The target is TsaE from Bacillota, a protein involved in making the tRNA modification threonylcarbamoyladenosine.

Target sequence: MAETVYCADTAATETLGRNLGALCREGDVFLLNGDLGTGKTCLVTAASTALGVDPQEVTSPTFSLMNVYHGKTLNIKHFDLYRINWPEELEDIGFSEYAGGDGVTFIEWAELFPDYMPEENLELKFTRKGEGREVELLPHGRRYEELARALLAPKGREG

The starting design is a helical minibinder of 88 residues: QSPEEILFEMLKENWLAFRRGREIPNVDENAARMIELIRKILEEDPEMKERFKRVFRRRARFLKKKIDTSPSAKAFYEIILRLLEALQ

Co-folded model of the target and the binder:
């Protein structure tokens, strides 16, 4: 069952990202869908930082198509598919080899190539809501159902 | 803007409409416009015909799984089938 998280501001999006990063395991795949400026890269930066990446290294891969960041125990592969036209370009950058392989994979604009995504993943749908953002969590597979539940579990602190 | 760029922008708009539960209007006009663009592309590069067939067949298989639960998937599926027919 899909659940939503309301992020009133950038700090809330960063908290969601840090919590997600803390739950990441080898092989995890996250689809980040939503319009430009809705916090997708912000979430990746926060998750990567929680995994030990220098936040200054995290940049949008809109033009490079893929960036790799080296965390403390996990590498992070960060894709942006917005500029890809031919699905064959995915093969040219090794998408099928890297998505769902070693490390953790974040894929922005995955909704443009749903027929090429790993079947099991956690999809995050970002939409503008009032002054903030609504992030809908759509788990596909048992791992991601458990991950989403853990992400939504009450914390001792707000945030 | 090249016919290829226009075609892929139209295809991406249809994917987004489907993924976001938005209506895809004017199936006939949408398909006819895309067919015209494909024909212009093939005039310059006929070997692209097999690339289009591979892409559209995969998309049709994916969309077919969704047509009973998504009117926009059904609309996009119908567009893709017409593109495939035109490529025969």
């Amino acid at each position: 069952m899909a659940e939503t998280v309301y992020c009133a501001d950038t700090a809330a999006t960063e908290t969601l990202g840090r919590n997600l990063g803390a739950l990441c395991r080898e092989g995890d795949v996250f689809l980040l869908n939503g319009d430009l400026g809705t916090g997708k890269t912000c979430l990746v930066t926060a998750a990567s930082t929680a995994l030990g990446v220098d936040p200054q290294e995290v940049t949008s891969p809109t033009f490079s198509l893929m960036n790799v960041y080296h965390g403390k125990t996990l590498n992070i592969k960060h894709f942006d598919l917005y500029r890809i036209n031919w699905p064959e370009e995915l093969e040219d950058i090794g998408f099928s080899e890297y998505a769902g392989g070693d490390g953790v994979t974040f894929i922005e604009w995955a909704e443009l190539f749903p027929d090429y995504m790993p079947e099991e993943n956690l999809e995050l749908k970002f939409t503008r809501k009032g002054e903030g953002r609504e992030v809908e969590l759509l788990p596909h597979g048992r791992r991601y159902e458990e991950l989403a539940r853990a992400l939504l579990a009450p914390k001792g602190r707000e945030g | 803007q090249s016919p290829e760029e226009i075609l892929f922008e139209m295809l991406k708009e249809n994917w987004l409409a489907f993924r976001r539960g938005r209506e895809i209007p004017n199936v006939d006009e949408n398909a006819a416009r895309m067919i015209e663009l494909i024909r212009k592309i093939l005039e310059e590069d006929p070997e692209m015909k097999e690339r289009f067939k591979r892409v559209f067949r995969r998309r049709a298989r994916f969309l077919k799984k969704k047509i009973d639960t998504s009117p926009s998937a059904k609309a996009f599926y119908e567009i893709i089938l017409r593109l495939l027919e035109a490529l025969q």

The target site combines loop residues (G34, D35, Y82 through W86, and W109) with helical ones (P87, E88, E111, L112, P114 and Y116), and the binder faces it with helices 1 and 3. All structures and binding effects here are inferred by computation, not observed in experiments. Each design adds mutations to the incumbent, the best binder so far, and is compared with it.

## Design 1: I41V and F62T

Problem: What follows from I41V in helix 2 together with F62T in helix 3?

Solution: The design is expected to be a stronger binder and becomes the incumbent, carrying both mutations forward. Position 41 stays clear of the target. F62 lies against target P114 and D115, whereas the smaller threonine only grazes D115. Binder R22 and R58 gain salt bridges to target D35 and D115, and binder W15 gains a hydrogen bond to the target's E111 backbone, while binder K12 and R19 lose some packing. Removing the ring may let the binder settle differently, but neither mutation can be credited alone.

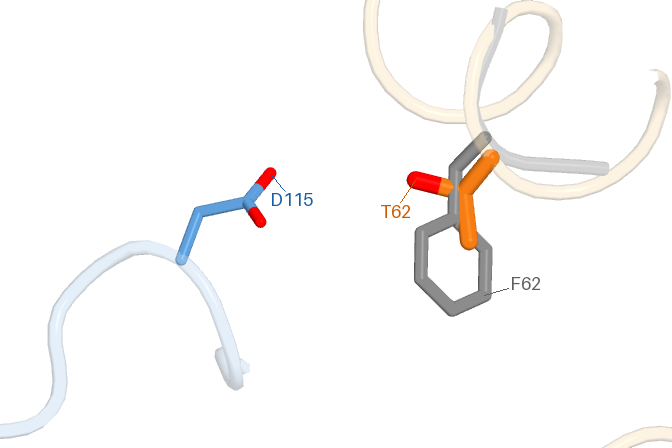
F62T near target D115, with the old binder laid onto the new pose, the old side chain gray, the new one orange and target residues blue. In every panel, a dashed line is a polar contact in that particular model; a bond that most other predictions lack is treated as absent in the text.

## Design 2: W15M and R58F

Problem: How does the binder fare with W15M in helix 1 and R58F in helix 3?

Solution: The pair is predicted to be neutral, so the incumbent stays. Methionine keeps tryptophan's packing against target L112 and P114 but loses the backbone hydrogen bond. F58 trades a salt bridge for contact with target D115 and Y116, and binder R59 takes over the bridge to D115. Binder R22 and R54 lose their bridges. A flexible nonpolar side chain seems adequate at 15, although the two effects could be cancelling.

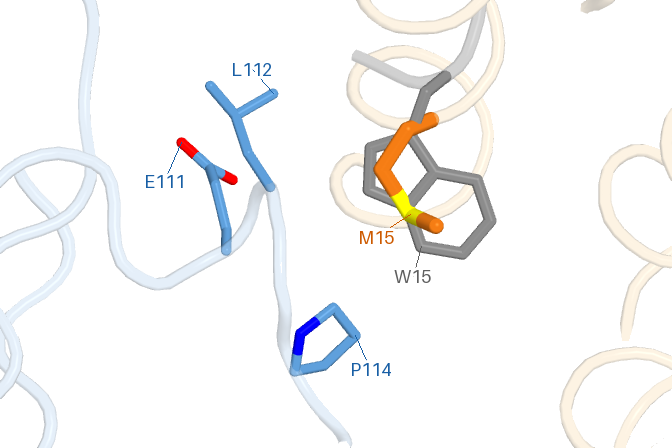
W15M beside target E111, L112 and P114.

## Design 3: W15H and R22S

Problem: What about W15H, combined with R22S in the loop after helix 1?

Solution: This design ranks far lower, and its placement on the target is uncertain. Histidine is smaller and more polar than tryptophan, so it may cover target L112 and P114 poorly. Serine cannot replace arginine's salt bridge to target D35.

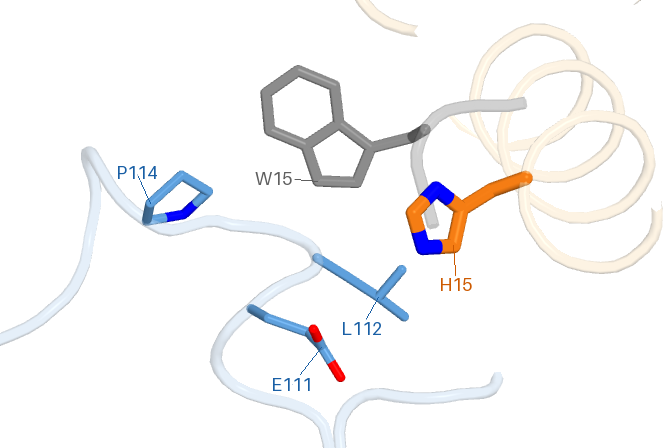
W15H laid onto the earlier pose, near target E111, L112 and P114.

## Design 4: F8Y and R54F

Problem: Do F8Y in helix 1 and R54F in helix 3 help or hurt?

Solution: They are predicted to impair binding severely, and no reliable complex emerges. In the incumbent, F8 rests against target N85 and W86, where an added hydroxyl might not fit. F54 gives up the charge that pairs with target E88, but design 2 loses that bridge without an overall cost, which casts some suspicion on F8Y.

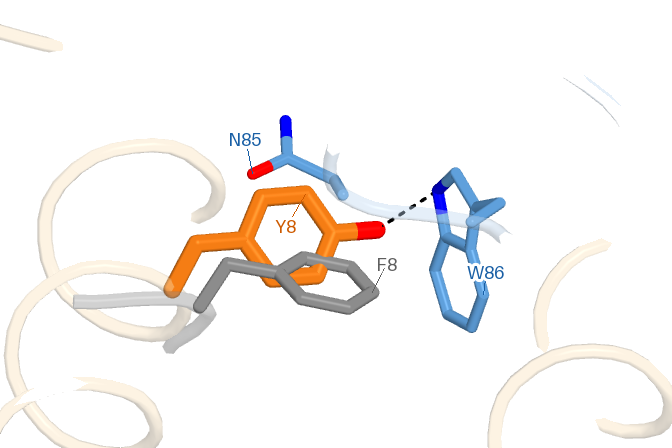
F8Y beside target N85 and W86.

## Design 5: R20Y and T62F

Problem: What happens when R20Y in helix 1 accompanies T62F, which restores the original phenylalanine?

Solution: The result is expected to be a weaker binder. R20 forms salt bridges with target D35 and E111. Tyrosine hydrogen-bonds to E111 and the G34 backbone and reaches target K125, but it has no charge to offer this acidic patch. F62 again touches target P114. Binder R19 gains bridges to target E111 and E123, perhaps compensating in part.

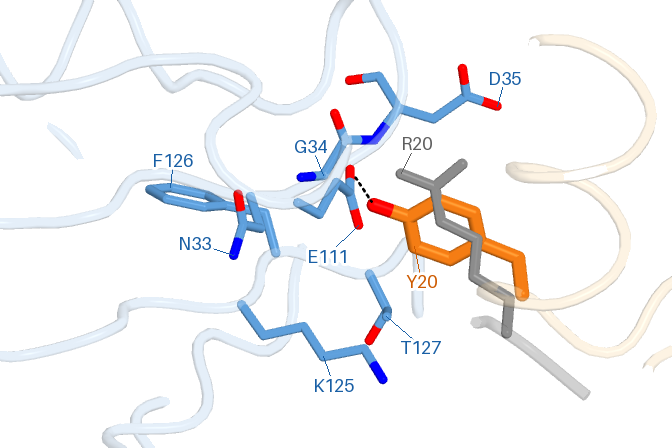
R20Y among target residues including G34, D35, E111 and K125.

## Design 6: R20K and R51L

Problem: How does R20K perform alongside R51L in helix 3?

Solution: The calculation strongly disfavors the pair and cannot place the binder with confidence. R51 both lies against target W86 and pairs with target E88, and leucine could do only the first job. Lysine keeps the charge at 20 but lacks arginine's broad guanidinium group, which may be needed to span target D35 and E111.

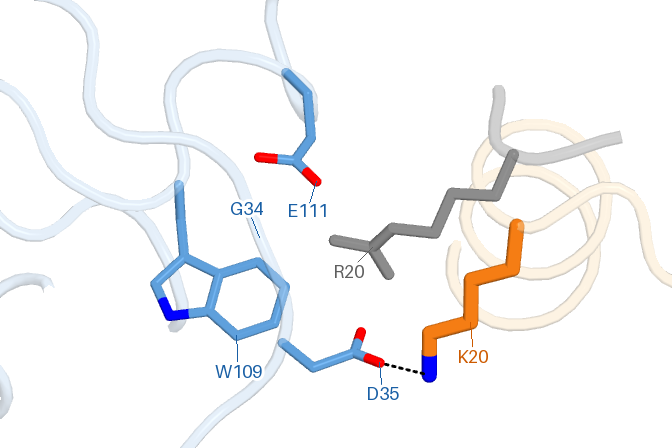
R20K near target G34, D35, W109 and E111.

## Design 7: R22M and R51E

Problem: What is the effect of R22M in the loop and R51E in helix 3?

Solution: The mutations are predicted to be highly deleterious. M22 loses the bridge to target D35 and makes no lasting contact. E51 still touches target W86, but it replaces the bridge to target E88 with a like charge, probably a repulsive one. New contacts from helix 1 to target L112 and P114 do not make up the difference.

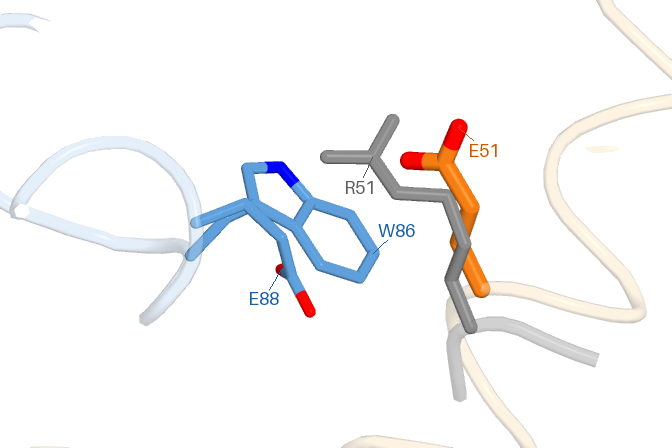
R51E beside target W86 and E88.

## Design 8: F8N and F52L

Problem: Where do F8N in helix 1 and F52L in helix 3 leave the design?

Solution: It ranks much lower. Both phenylalanines contact target W86. L52 keeps that contact, but the small, polar N8 reaches only target N85, and binder R51 loses its bridge to target E88. The large indole of W86 seems to need more nonpolar cover than this pair supplies.

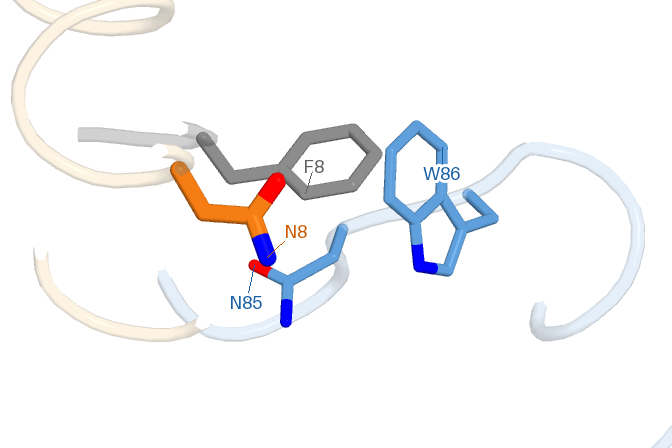
F8N with target N85 and W86.

## Design 9: W15E and L16R

Problem: What do the adjacent helix 1 mutations W15E and L16R do?

Solution: They are predicted to impair binding greatly. E15 stays against target L112 and P114 but loses the hydrogen bond to the E111 backbone. R16 keeps leucine's contacts with target W109 and L112, yet loses the one with E111 and forms no salt bridge. Placing charges on this largely nonpolar surface is probably costly, and binder R22 and R58 also lose their bridges.

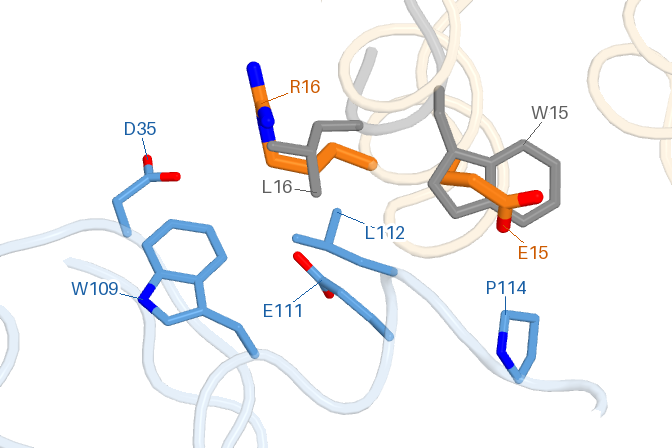
L16R and W15E near target D35, W109, E111, L112 and P114.

## Design 10: L11F and W15Q

Problem: How do L11F and W15Q, a turn apart on helix 1, compare with the incumbent?

Solution: The design ranks lower. Neither residue at 11 holds a contact with the target. Q15 preserves both the hydrogen bond to the target's E111 backbone and the packing against L112 and P114, though binder R22, R58 and R59 lose polar contacts. Since methionine lacks that hydrogen bond and fares better in design 2, nonpolar bulk may matter more at 15.

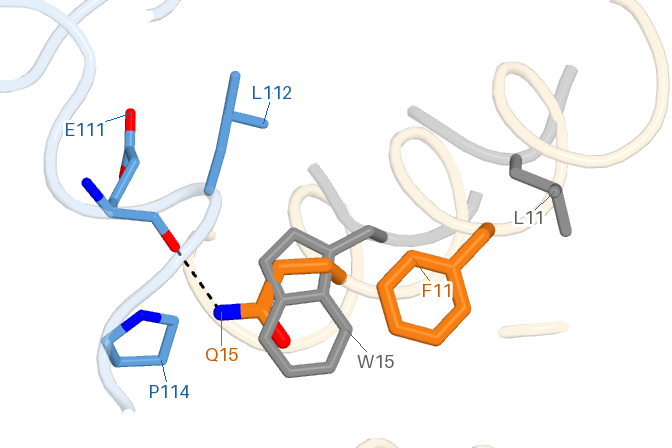
W15Q and L11F, with target E111, L112 and P114.

## Design 11: R22Y and F52V

Problem: What comes of R22Y in the loop with F52V in helix 3?

Solution: The calculation disfavors the pair. Y22 gives up the bridge to target D35 and finds no replacement. V52 still touches target W86, though with less surface to offer than phenylalanine. The decline is milder than in design 8, which also shrinks position 52, hinting that F8N contributes to that larger loss.

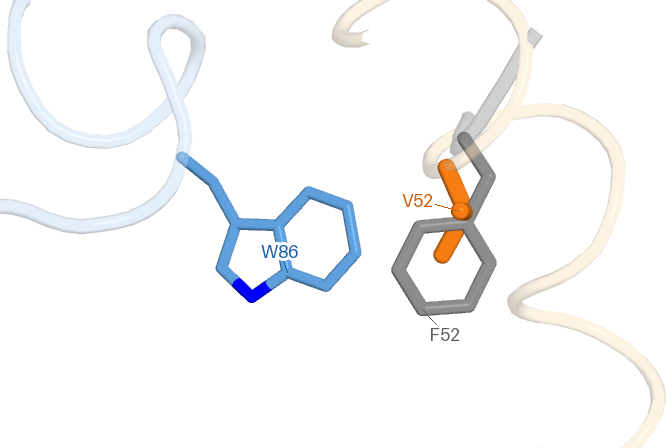
F52V beside target W86.

## Design 12: M48L and R51F

Problem: How does helix 3 respond to M48L and R51F?

Solution: The design is expected to be a far weaker binder, and its binding mode is unresolved. Both original residues lie against target W86. Branched leucine may fit there less readily than flexible methionine, and phenylalanine cannot reproduce arginine's bridge to target E88.

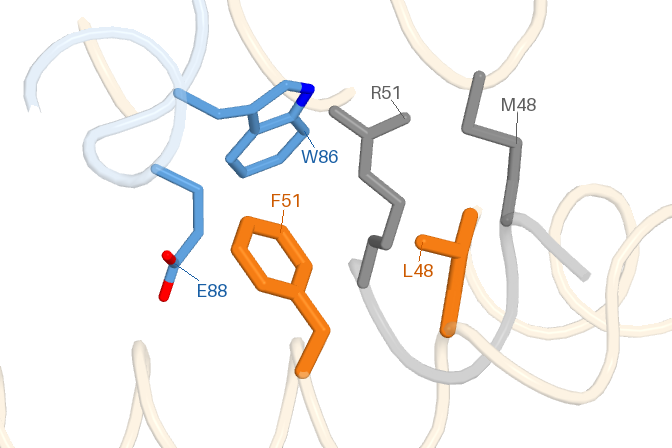
R51F and M48L near target W86 and E88.

## Design 13: R20F and R58N

Problem: What results from R20F in helix 1 and R58N in helix 3?

Solution: The combination is predicted to be strongly deleterious. F20 keeps the packing against target G34 and D35 but loses both salt bridges. N58 loses the bridge to target D115 and only brushes that residue and Y116. Three acidic groups thus lose these partners, a plausible cause of the decline.

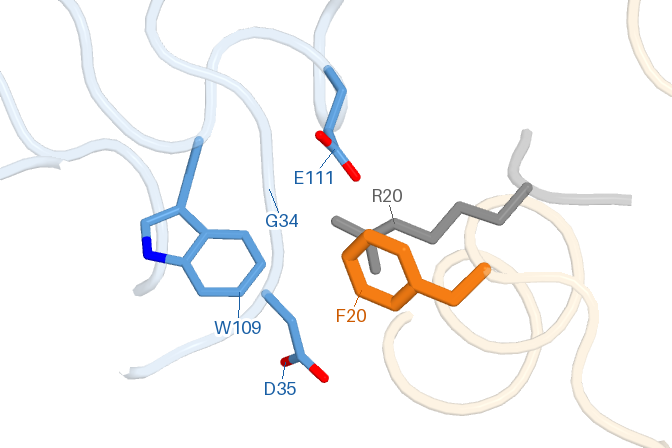
R20F near target G34, D35, W109 and E111.

## Design 14: N26G and V55Y

Problem: What follows from N26G in the loop and V55Y in helix 3?

Solution: The pair is predicted to improve binding, and this design becomes the incumbent with both mutations. Tyrosine contacts target W86 and P87, as valine does, but its ring may cover them more fully. Binder K12 regains packing against target L112, while binder R54 loses its bridge to target E88. Position 26 has no lasting target contact either way, though glycine could contribute by easing the loop's conformation.

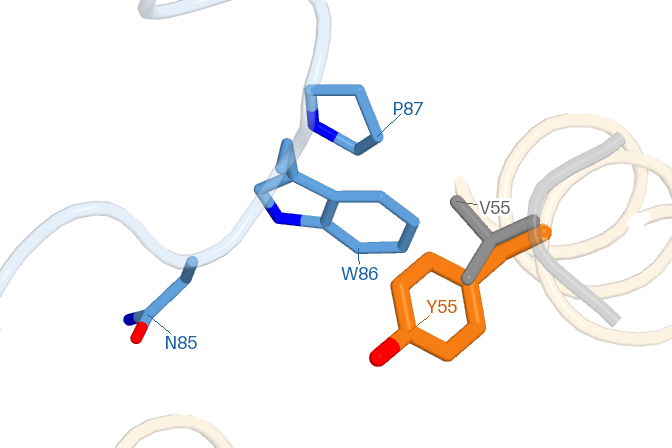
V55Y beside target N85, W86 and P87.

## Design 15: L16N and R51H

Problem: How does the new incumbent take L16N in helix 1 and R51H in helix 3?

Solution: The variant ranks far lower, with no dependable docking arrangement. Asparagine puts a polar amide where leucine meets target W109, E111 and L112. Histidine, shorter than arginine and mostly uncharged, is unlikely to maintain the bridge to target E88. Either could be responsible.

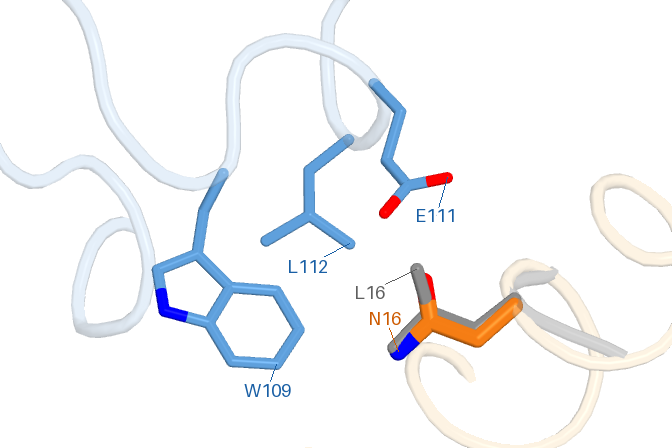
L16N laid onto the earlier pose, near target W109, E111 and L112.

## Design 16: F52R and R59D

Problem: What do F52R and R59D, both in helix 3, bring about?

Solution: They are heavily disfavored by the calculation, which leaves the binder's position in doubt. R52 introduces a charge into the cluster around target W86. D59 cannot donate arginine's side-chain hydrogen bond to the target's L112 backbone, and it may be repelled by the acidic surface nearby.

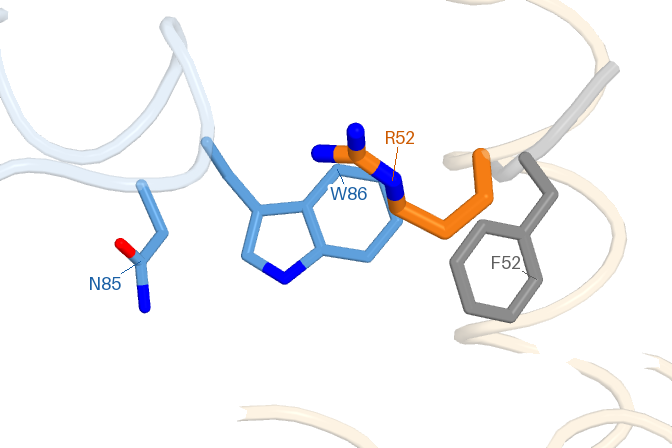
F52R laid onto the earlier pose, near target N85 and W86.

## What the target wants

The best overall is design 14, which carries N26G, I41V, V55Y and F62T. It ranks far higher than the start, and its interface is predicted with confidence.

Final sequence: QSPEEILFEMLKENWLAFRRGREIPGVDENAARMIELIRKVLEEDPEMKERFKRYFRRRARTLKKKIDTSPSAKAFYEIILRLLEALQ

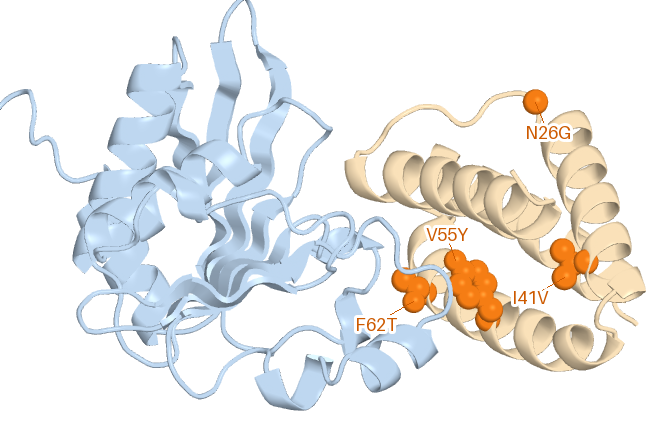
The final complex, with the target pale blue, the binder pale orange and side chains that differ from the start as orange spheres.

Because mutations come in pairs, preferences at single positions remain inferences. The predictions favor nonpolar cover for target W86 from binder F8, M48 and F52, with tyrosine at 55 also spanning target P87. On the target's W109, L112 and P114 patch, they favor leucine at binder position 16 and tryptophan, or possibly methionine, at 15. A small residue appears acceptable at 62.

Among polar contacts, the predictions favor arginine at binder position 20 for target D35 and E111, and at 51 for target E88 and W86: every design replacing either ranks lower. Binder R22 and R59 add contacts to target D35 and the L112 backbone, while the bridge from binder R54 seems dispensable. Binder E4 hydrogen-bonds to target W86, and binder K12 to N85 and the Y82 and I84 backbones, though neither is varied.

The calculations argue against polar or charged replacements at binder positions 8, 15, 16 and 52, against shrinking the side chains around target W86, and against acidic residues facing the target's own.